The binder covers a mostly helical surface of tubulin-specific chaperone A, where acidic side chains lie among leucines, methionines and other nonpolar residues, with short stretches of loop alongside. It is a nanobody, and reaches this surface mainly through its three variable loops, CDR1, CDR2 and CDR3.

Target sequence: MSDPRIRILKIKTGVVKRLAKEKVTYEKEAAQQRERIQKLKEQDKDGYDIKKQEEVLQESLMMVPDCQRRLAKAFEELKKILDTEQDLKEIEDYIEAEKILQEAEAQLPKEGEIMEMC

Starting nanobody: QWQLVESGGGLVQAGGSLRLSCTASGFTVRLSSMMWYRQTAGNEREWVAFISFAGKTKYADSVKGRFTISRDNAKNTVYLQMNSLKPEDTAVYYCATVDYGDGPRRSWGQGTPVTVSS

Computed backbone of the complex, before any changes:
Amino acid sequence: MSDPRIRILKIKTGVVKRLAKEKVTYEKEAAQQRERIQKLKEQDKDGYDIKKQEEVLQESLMMVPDCQRRLAKAFEELKKILDTEQDLKEIEDYIEAEKILQEAEAQLPKEGEIMEMC
Amino acid sequence: QWQLVESGGGLVQAGGSLRLSCTASGFTVRLSSMMWYRQTAGNEREWVAFISFAGKTKYADSVKGRFTISRDNAKNTVYLQMNSLKPEDTAVYYCATVDYGDGPRRSWGQGTPVTVSS
């Protein structure tokens, strides 16, 4: 019989991992789109074409804050489970959750951003 | 429920050293990002040092090379080793942790005063 806490750990770990990857993907898409717009401007392309590409960039940029907000909530939920369920700390799924949290921390607000909030 | 208690402050001559301690109860330092701040009369709290979940450290430029943040997970305690102290390091020092969930929020201790005399 499996411990239901392990299933919850797997699910919550997967959520954090997915959201962290989605944020990186949107940031990468935005960077690539900026490069395309830069090339169109250098090639003296039609302003309509540039405007269409800027609309694509704006869509990608809007997704980053949403992913970050969802990631922050999932991060704290998983962290609370690890803090409560420390009797599982040697279980493989718990160790994986710790690893995923460590990796996801890079996608959360930087210490400078934290210091400016009140 | 959560509590952070700073200790180790006092009076020290310029050039001297102090080690501050911050002991947590109600949560696990191992699973948390921890910070030190300081405050002089009439001023806002100034960030001093940070240790991430993963153990990465960062310092304010004014203390880099002189101060070291560390933690002892067995004692649920974070330290600030302060060397080569200067009169301008005189402040009340606060330990803090952050919850990212609904926007980053810091939880503070009561502070420990440090006075560095010429």

All structures and effects here are computed rather than measured, so real binding may differ. Every mutation is in the binder, and each mutant is built on, and compared with, the best design so far.

## Mutant 1

Q: What happens when p.Ser32Asn, p.Phe53Leu and p.Arg106Ile alter CDR1, CDR2 and CDR3 respectively?

A: The predicted effect is strongly negative, and the starting design stays. In that design, Ser32 grazes the target's Lys79, Phe53 rests on its Leu101 and Gln102, and Arg106 hydrogen-bonds to its backbone at Ile114 and Met117. The mutant cannot be placed reliably, so contacts do not explain the loss.

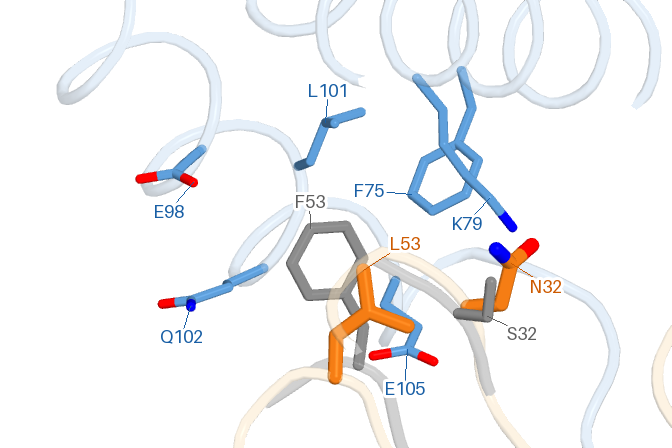
Mutations p.Phe53Leu and p.Ser32Asn are overlaid on the earlier pose, with old side chains gray, new ones orange, and target residues including Lys79, Leu101 and Gln102 blue. Dashes in these pictures mark polar contacts in a single prediction; the discussion ignores those that don't recur across predictions.

## Mutant 2

Q: What if p.Arg106Ile comes with p.Ser33Lys in CDR1?

A: This pair has a strongly positive predicted effect, and both mutations are kept. Ser33 hydrogen-bonds to the target's Glu105, whereas the longer, positively charged lysine forms a salt bridge with its Glu111. Ile106 gives up arginine's hydrogen bonds and lies against the target's Ile114, Met115 and Cys118. Charge pairing and nonpolar packing are both plausible gains, though their shares cannot be separated.

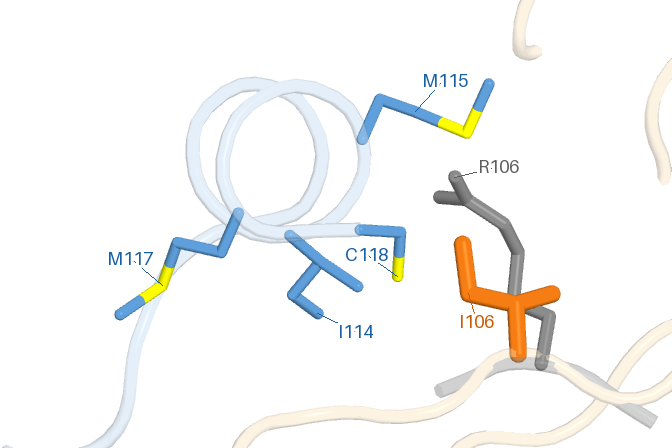
Mutation p.Arg106Ile is shown with target residues Ile114, Met115, Met117 and Cys118.

## Mutant 3

Q: How does p.Val98Trp, alone in CDR3, fare?

A: Its predicted effect is strongly negative, so valine stays. Val98 sits against the target's Ile114, and with tryptophan no dependable complex emerges. The large, rigid double ring probably needs more room than this site offers.

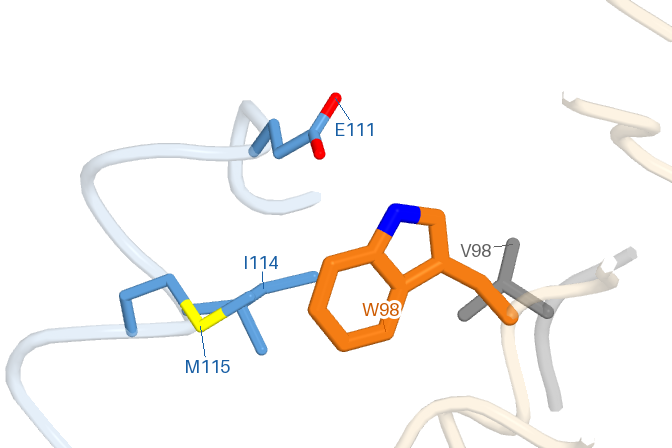
Mutation p.Val98Trp appears beside target residues Glu111, Ile114 and Met115.

## Mutant 4

Q: What follows from p.Phe50His in CDR2, with p.Tyr100Arg and p.Pro104Met in CDR3?

A: A large negative effect is predicted, and none is kept. His50 adds a hydrogen bond to the target's Glu111, which Phe50 simply touches. However, Tyr100 spans the target's Ala72, Phe75, Glu76, Leu108 and Pro109, while Arg100 turns to its Lys80 and Asp83. Met104 keeps proline's contact with target Pro109 but exchanges Ile114 and Met117 for Ala72. The new polar contacts seem a poor return for the lost nonpolar packing.

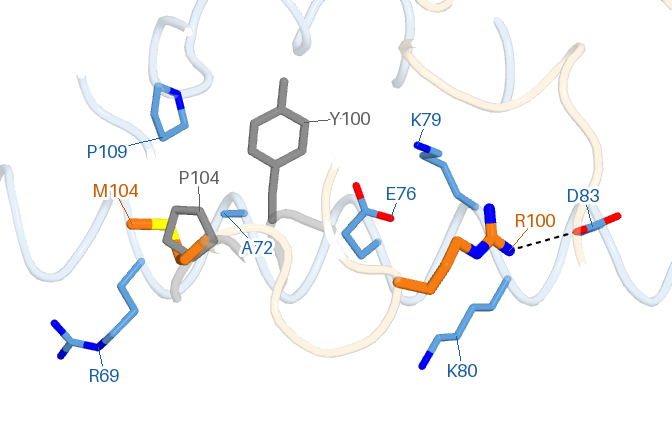
Mutations p.Tyr100Arg and p.Pro104Met are shown near target Ala72, Lys80, Asp83 and Pro109, with the old binder overlaid on the new pose.

## Mutant 5

Q: And p.Ala54Arg in CDR2 together with p.Tyr100Met?

A: The prediction is strongly negative, and both are dropped. Little Ala54, against the target's Gln102, becomes long and charged, while the Tyr100 ring by the target's Phe75 and Leu108 becomes a flexible chain. Either could spoil the fit, and there is no trustworthy pose to tell which.

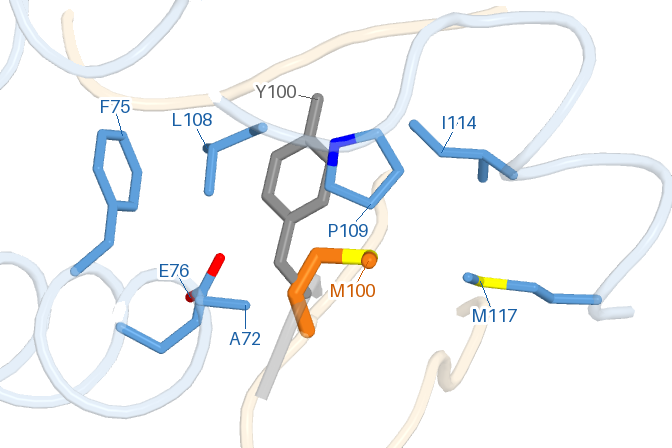
Mutation p.Tyr100Met is drawn among target Phe75, Glu76, Leu108 and Pro109.

## Mutant 6

Q: What does p.Ser32Asn do alongside the CDR3 mutations p.Val98Leu and p.Gly101Arg?

A: Together they have a positive predicted effect, and all three carry forward. Asn32 hydrogen-bonds to the target's Lys79, which serine hardly reaches. Leu98 leans on target Glu111, where valine meets Ile114, and Arg101 lies along target Glu76, which glycine only skims. Elsewhere, CDR1 loses hydrogen bonds to the target's Gln86 and Lys79. The longer side chains may fill gaps, but none can be credited alone.

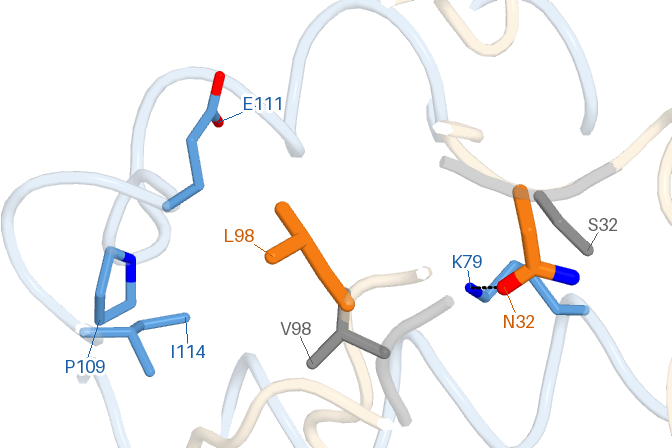
Mutations p.Val98Leu and p.Ser32Asn appear with target Lys79, Pro109, Glu111 and Ile114.

## Mutant 7

Q: Suppose p.Phe50Asn accompanies p.Ile106Arg, which restores the starting arginine. What then?

A: The predicted effect is negative, so mutant 6 stands. Asn50 hydrogen-bonds to the target's Glu111, which Phe50 now only brushes. Arg106 gains hydrogen bonds to the target's backbone and a salt bridge with its Glu116, but forfeits isoleucine's packing against Glu111, Ile114 and Met115. Polar groups must shed water to pair up, which may be why the added bonds do not pay.

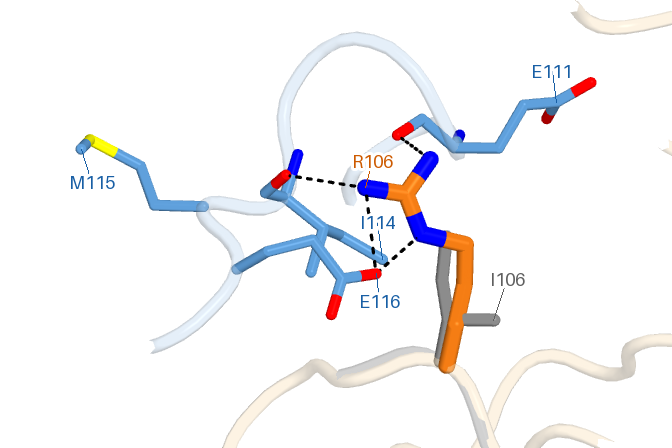
Mutation p.Ile106Arg is shown with target Glu111, Ile114, Met115 and Glu116.

## Mutant 8

Q: How do p.Leu31Ile in CDR1 and p.Tyr100Ala and p.Pro104Asn in CDR3 combine?

A: Their predicted effect is strongly negative, and they are set aside. Beforehand, Leu31 touches the target's Lys79, Leu82 and Asp83, and Pro104 its Pro109, Ile114 and Met117. No reliable pose remains afterwards. Losing both the broad Tyr100 ring and the loop-stiffening proline is a likely cause, though the altered branching at position 31 may contribute.

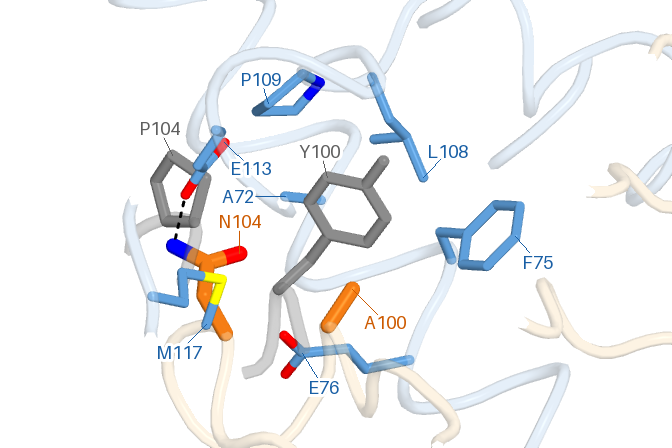
Mutations p.Tyr100Ala and p.Pro104Asn are drawn near target Phe75, Leu108, Pro109 and Met117.

## Mutant 9

Q: What comes of p.Leu31Gln with p.Asp99Arg in CDR3?

A: The effect is predicted to be strongly negative, and neither is retained. Gln31 keeps leucine's neighbours and adds a backbone hydrogen bond to the target's Lys79. Asp99 lies near the like-charged target Glu76, and Arg99 removes that repulsion while scarcely touching the glutamate. These contacts look harmless and do not account for the result.

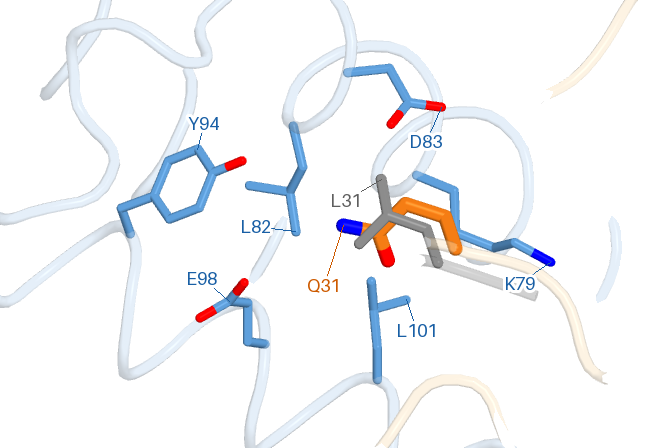
Mutation p.Leu31Gln appears among target Lys79, Leu82, Asp83 and Tyr94.

## Mutant 10

Q: What about p.Asp99Arg, p.Pro104Ser and p.Arg105Ala, all in CDR3?

A: A strongly negative predicted effect leaves mutant 6 in place. Asp99 is near the target's Glu76 and Arg105 just reaches its Ile114, while Pro104 nestles against its Pro109, Ile114 and Met117. Proline seems to have the most packing to lose, but the mutant's placement is too uncertain to confirm that reading.

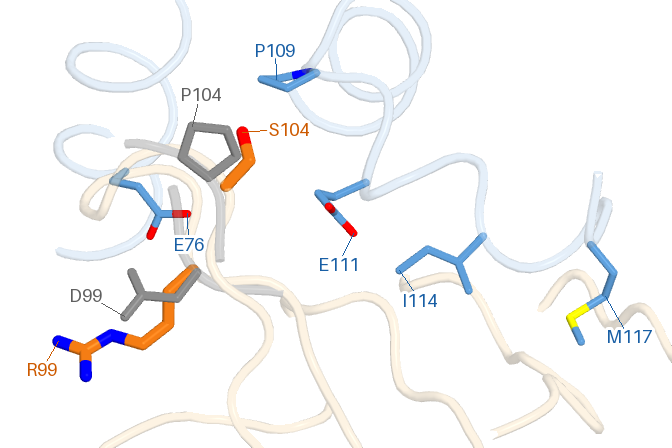
Mutations p.Pro104Ser and p.Asp99Arg are shown with target Glu76, Pro109, Ile114 and Met117.

## Mutant 11

Q: How does the design respond to p.Leu31Glu, p.Phe53Asn and p.Ala54Asn?

A: The predicted response is strongly negative, and all are discarded. Nonpolar side chains facing the target's Leu82, Leu101 and Gln102 become polar, and Glu31 would bring a negative charge near its Asp83. Lost packing and repulsion are reasonable suspects, although no credible complex is available to inspect.

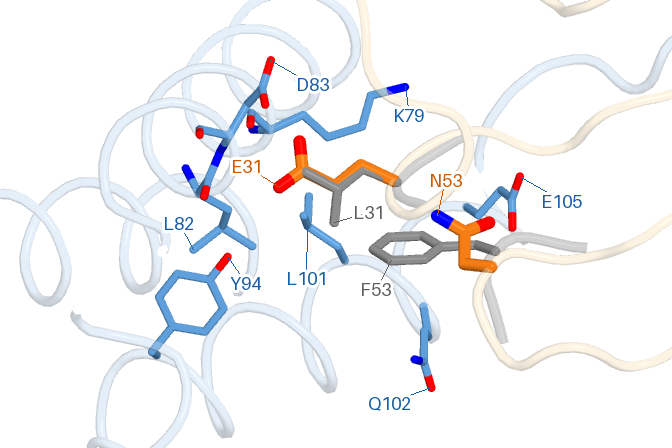
Mutations p.Phe53Asn and p.Leu31Glu are overlaid on the earlier pose beside target Leu82, Asp83, Leu101 and Gln102.

## Mutant 12

Q: What if p.Phe53Asn comes instead with p.Phe27His and p.Arg30Asn in CDR1?

A: Again the predicted effect is strongly negative, and nothing carries forward. Phe27 has no consistent target contact, but Arg30 forms a salt bridge with the target's Glu98 and a hydrogen bond with its Tyr94. Neutral asparagine cannot replace that bridge, and offers little nonpolar surface at position 53. With the new pose unresolved, both explanations remain inferences.

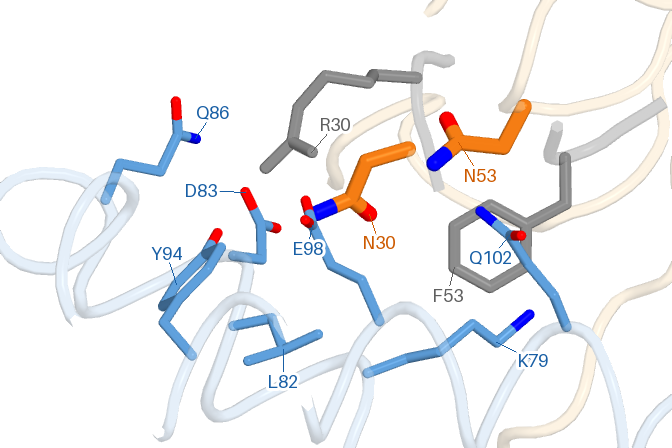
Mutations p.Arg30Asn and p.Phe53Asn are overlaid on the earlier pose near target Tyr94, Glu98 and Gln102.

## Mutant 13

Q: What does p.Phe53Leu do by itself?

A: Its predicted effect is positive, giving a new best design so far. Leu53 keeps phenylalanine's contacts with the target's Leu101 and Gln102, and adds packing and a backbone hydrogen bond with its Glu105. Binder Leu31 loses touch with target Asp83. Smaller but still nonpolar, leucine may let CDR2 settle more snugly against the helix.

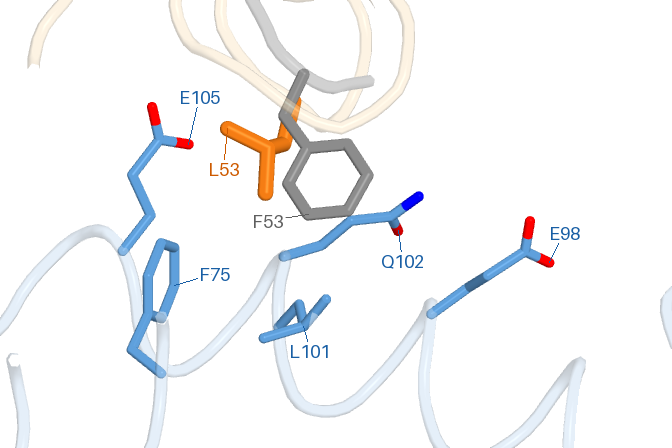
Mutation p.Phe53Leu is drawn with target Leu101, Gln102 and Glu105.

## Mutant 14

Q: Where do p.Leu53His and p.Ile106Lys take the design?

A: They have a large negative predicted effect, so mutant 13 stays. Of leucine's target partners, His53 retains only Gln102. Lys106 leaves the target's Ile114 and Met115 for Glu111, hydrogen-bonding to its backbone. Both mutations put polar groups where nonpolar ones pack, which probably loosens two separate parts of the interface.

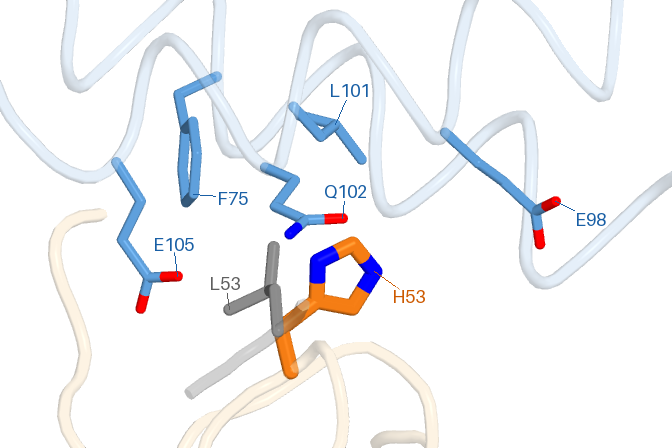
Mutation p.Leu53His appears beside target Leu101, Gln102 and Glu105.

## Mutant 15

Q: What is the result of p.Ala54Leu and p.Arg105Leu?

A: The prediction is strongly negative, and neither leucine stays. Leu54 meets the target's Gln102 just as alanine does, while Leu105 loses arginine's faint contact with target Ile114. Elsewhere some contacts form, but the binder's Leu98, Tyr100 and Ile106 each lose one. A disturbed CDR3 is possible, since the mutated residues' own contacts explain little.

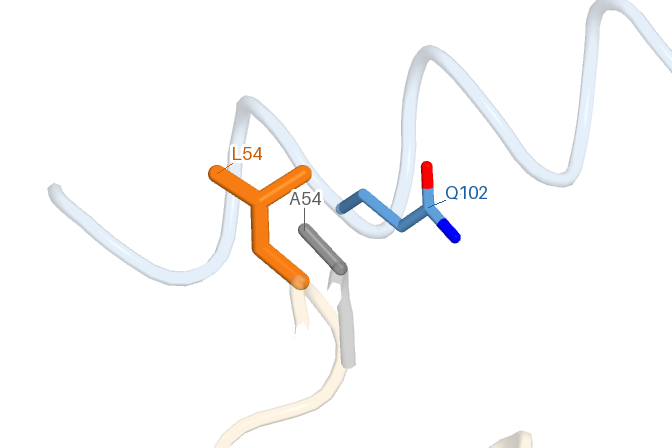
Mutation p.Ala54Leu is shown with target Gln102.

## Mutant 16

Q: How does p.Thr28Asn in CDR1 fare with p.Tyr100Ile and p.Arg105Tyr?

A: The combination is predicted to have a strongly negative effect and is dropped. Asn28 preserves threonine's hydrogen bond to the target's Asp83, and Tyr105, like arginine, only skims its Ile114. Ile100 still reaches the target's Ala72, Glu76 and Leu108, but loses Phe75, Pro109 and tyrosine's hydrogen bonds. That makes position 100 the likeliest cause.

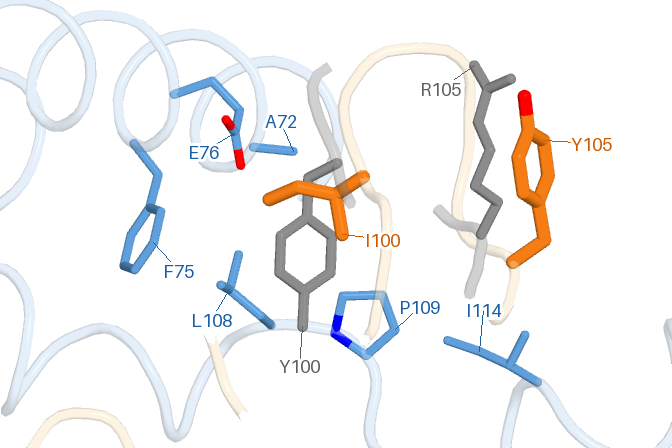
Mutations p.Tyr100Ile and p.Arg105Tyr are drawn near target Phe75, Glu76, Pro109 and Ile114.

## Mutant 17

Q: What happens with p.Asn32Gln, p.Leu53Lys and p.Ile106Phe?

A: The predicted effect is strongly negative, and none is adopted. Glutamine lengthens the side chain that bonds to the target's Lys79, lysine puts charge beside its Leu101, and phenylalanine adds bulk by its Ile114 and Met115. Any of these might disrupt the fit, but no convincing pose shows how.

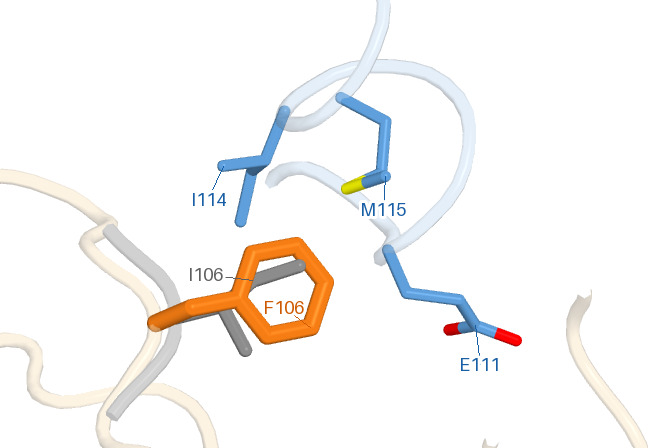
Mutation p.Ile106Phe is overlaid on the earlier pose with target Glu111, Ile114 and Met115.

## The interface as a whole

Mutant 13 is the best overall, with a confidently modelled interface and a strongly positive predicted effect relative to the start. It carries p.Ser32Asn, p.Ser33Lys, p.Phe53Leu, p.Val98Leu, p.Gly101Arg and p.Arg106Ile. Three of these make up the poorly ranked mutant 1, so a mutation's predicted value can depend on the sequence around it.

Final nanobody: QWQLVESGGGLVQAGGSLRLSCTASGFTVRLNKMMWYRQTAGNEREWVAFISLAGKTKYADSVKGRFTISRDNAKNTVYLQMNSLKPEDTAVYYCATLDYRDGPRISWGQGTPVTVSS

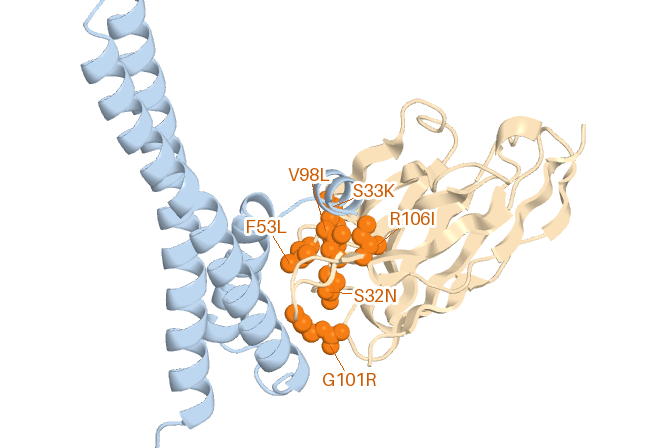
The whole final complex shows the target in pale blue and the binder in pale orange, with side chains that differ from the start as orange spheres.

The predictions favor a binder whose CDR3 covers the target's nonpolar surface. Tyr100 spans the target's Phe75, Leu108 and Pro109 while also making hydrogen bonds, and Pro104 and Ile106 together cover its Ile114, Met115 and Met117. Every mutant replacing one of these three ranks lower, though always with other mutations present. Moderately sized aliphatic side chains suit binder positions 53 and 98, where single mutations place leucine above phenylalanine at the first and valine far above tryptophan at the second. The best design has leucine at both, and a small alanine at position 54.

Around this packing, the favored design matches polar partners through CDR1: Thr28 with target Asp83, Arg30 with target Glu98, Asn32 with target Lys79, and Lys33 with target Glu111. The predictions argue against great bulk at binder position 98 and, less directly, against enlarging position 54 or putting polar side chains at 31, 53 and 106. On this surface, they favor added hydrogen bonds and salt bridges only where the nonpolar packing is preserved.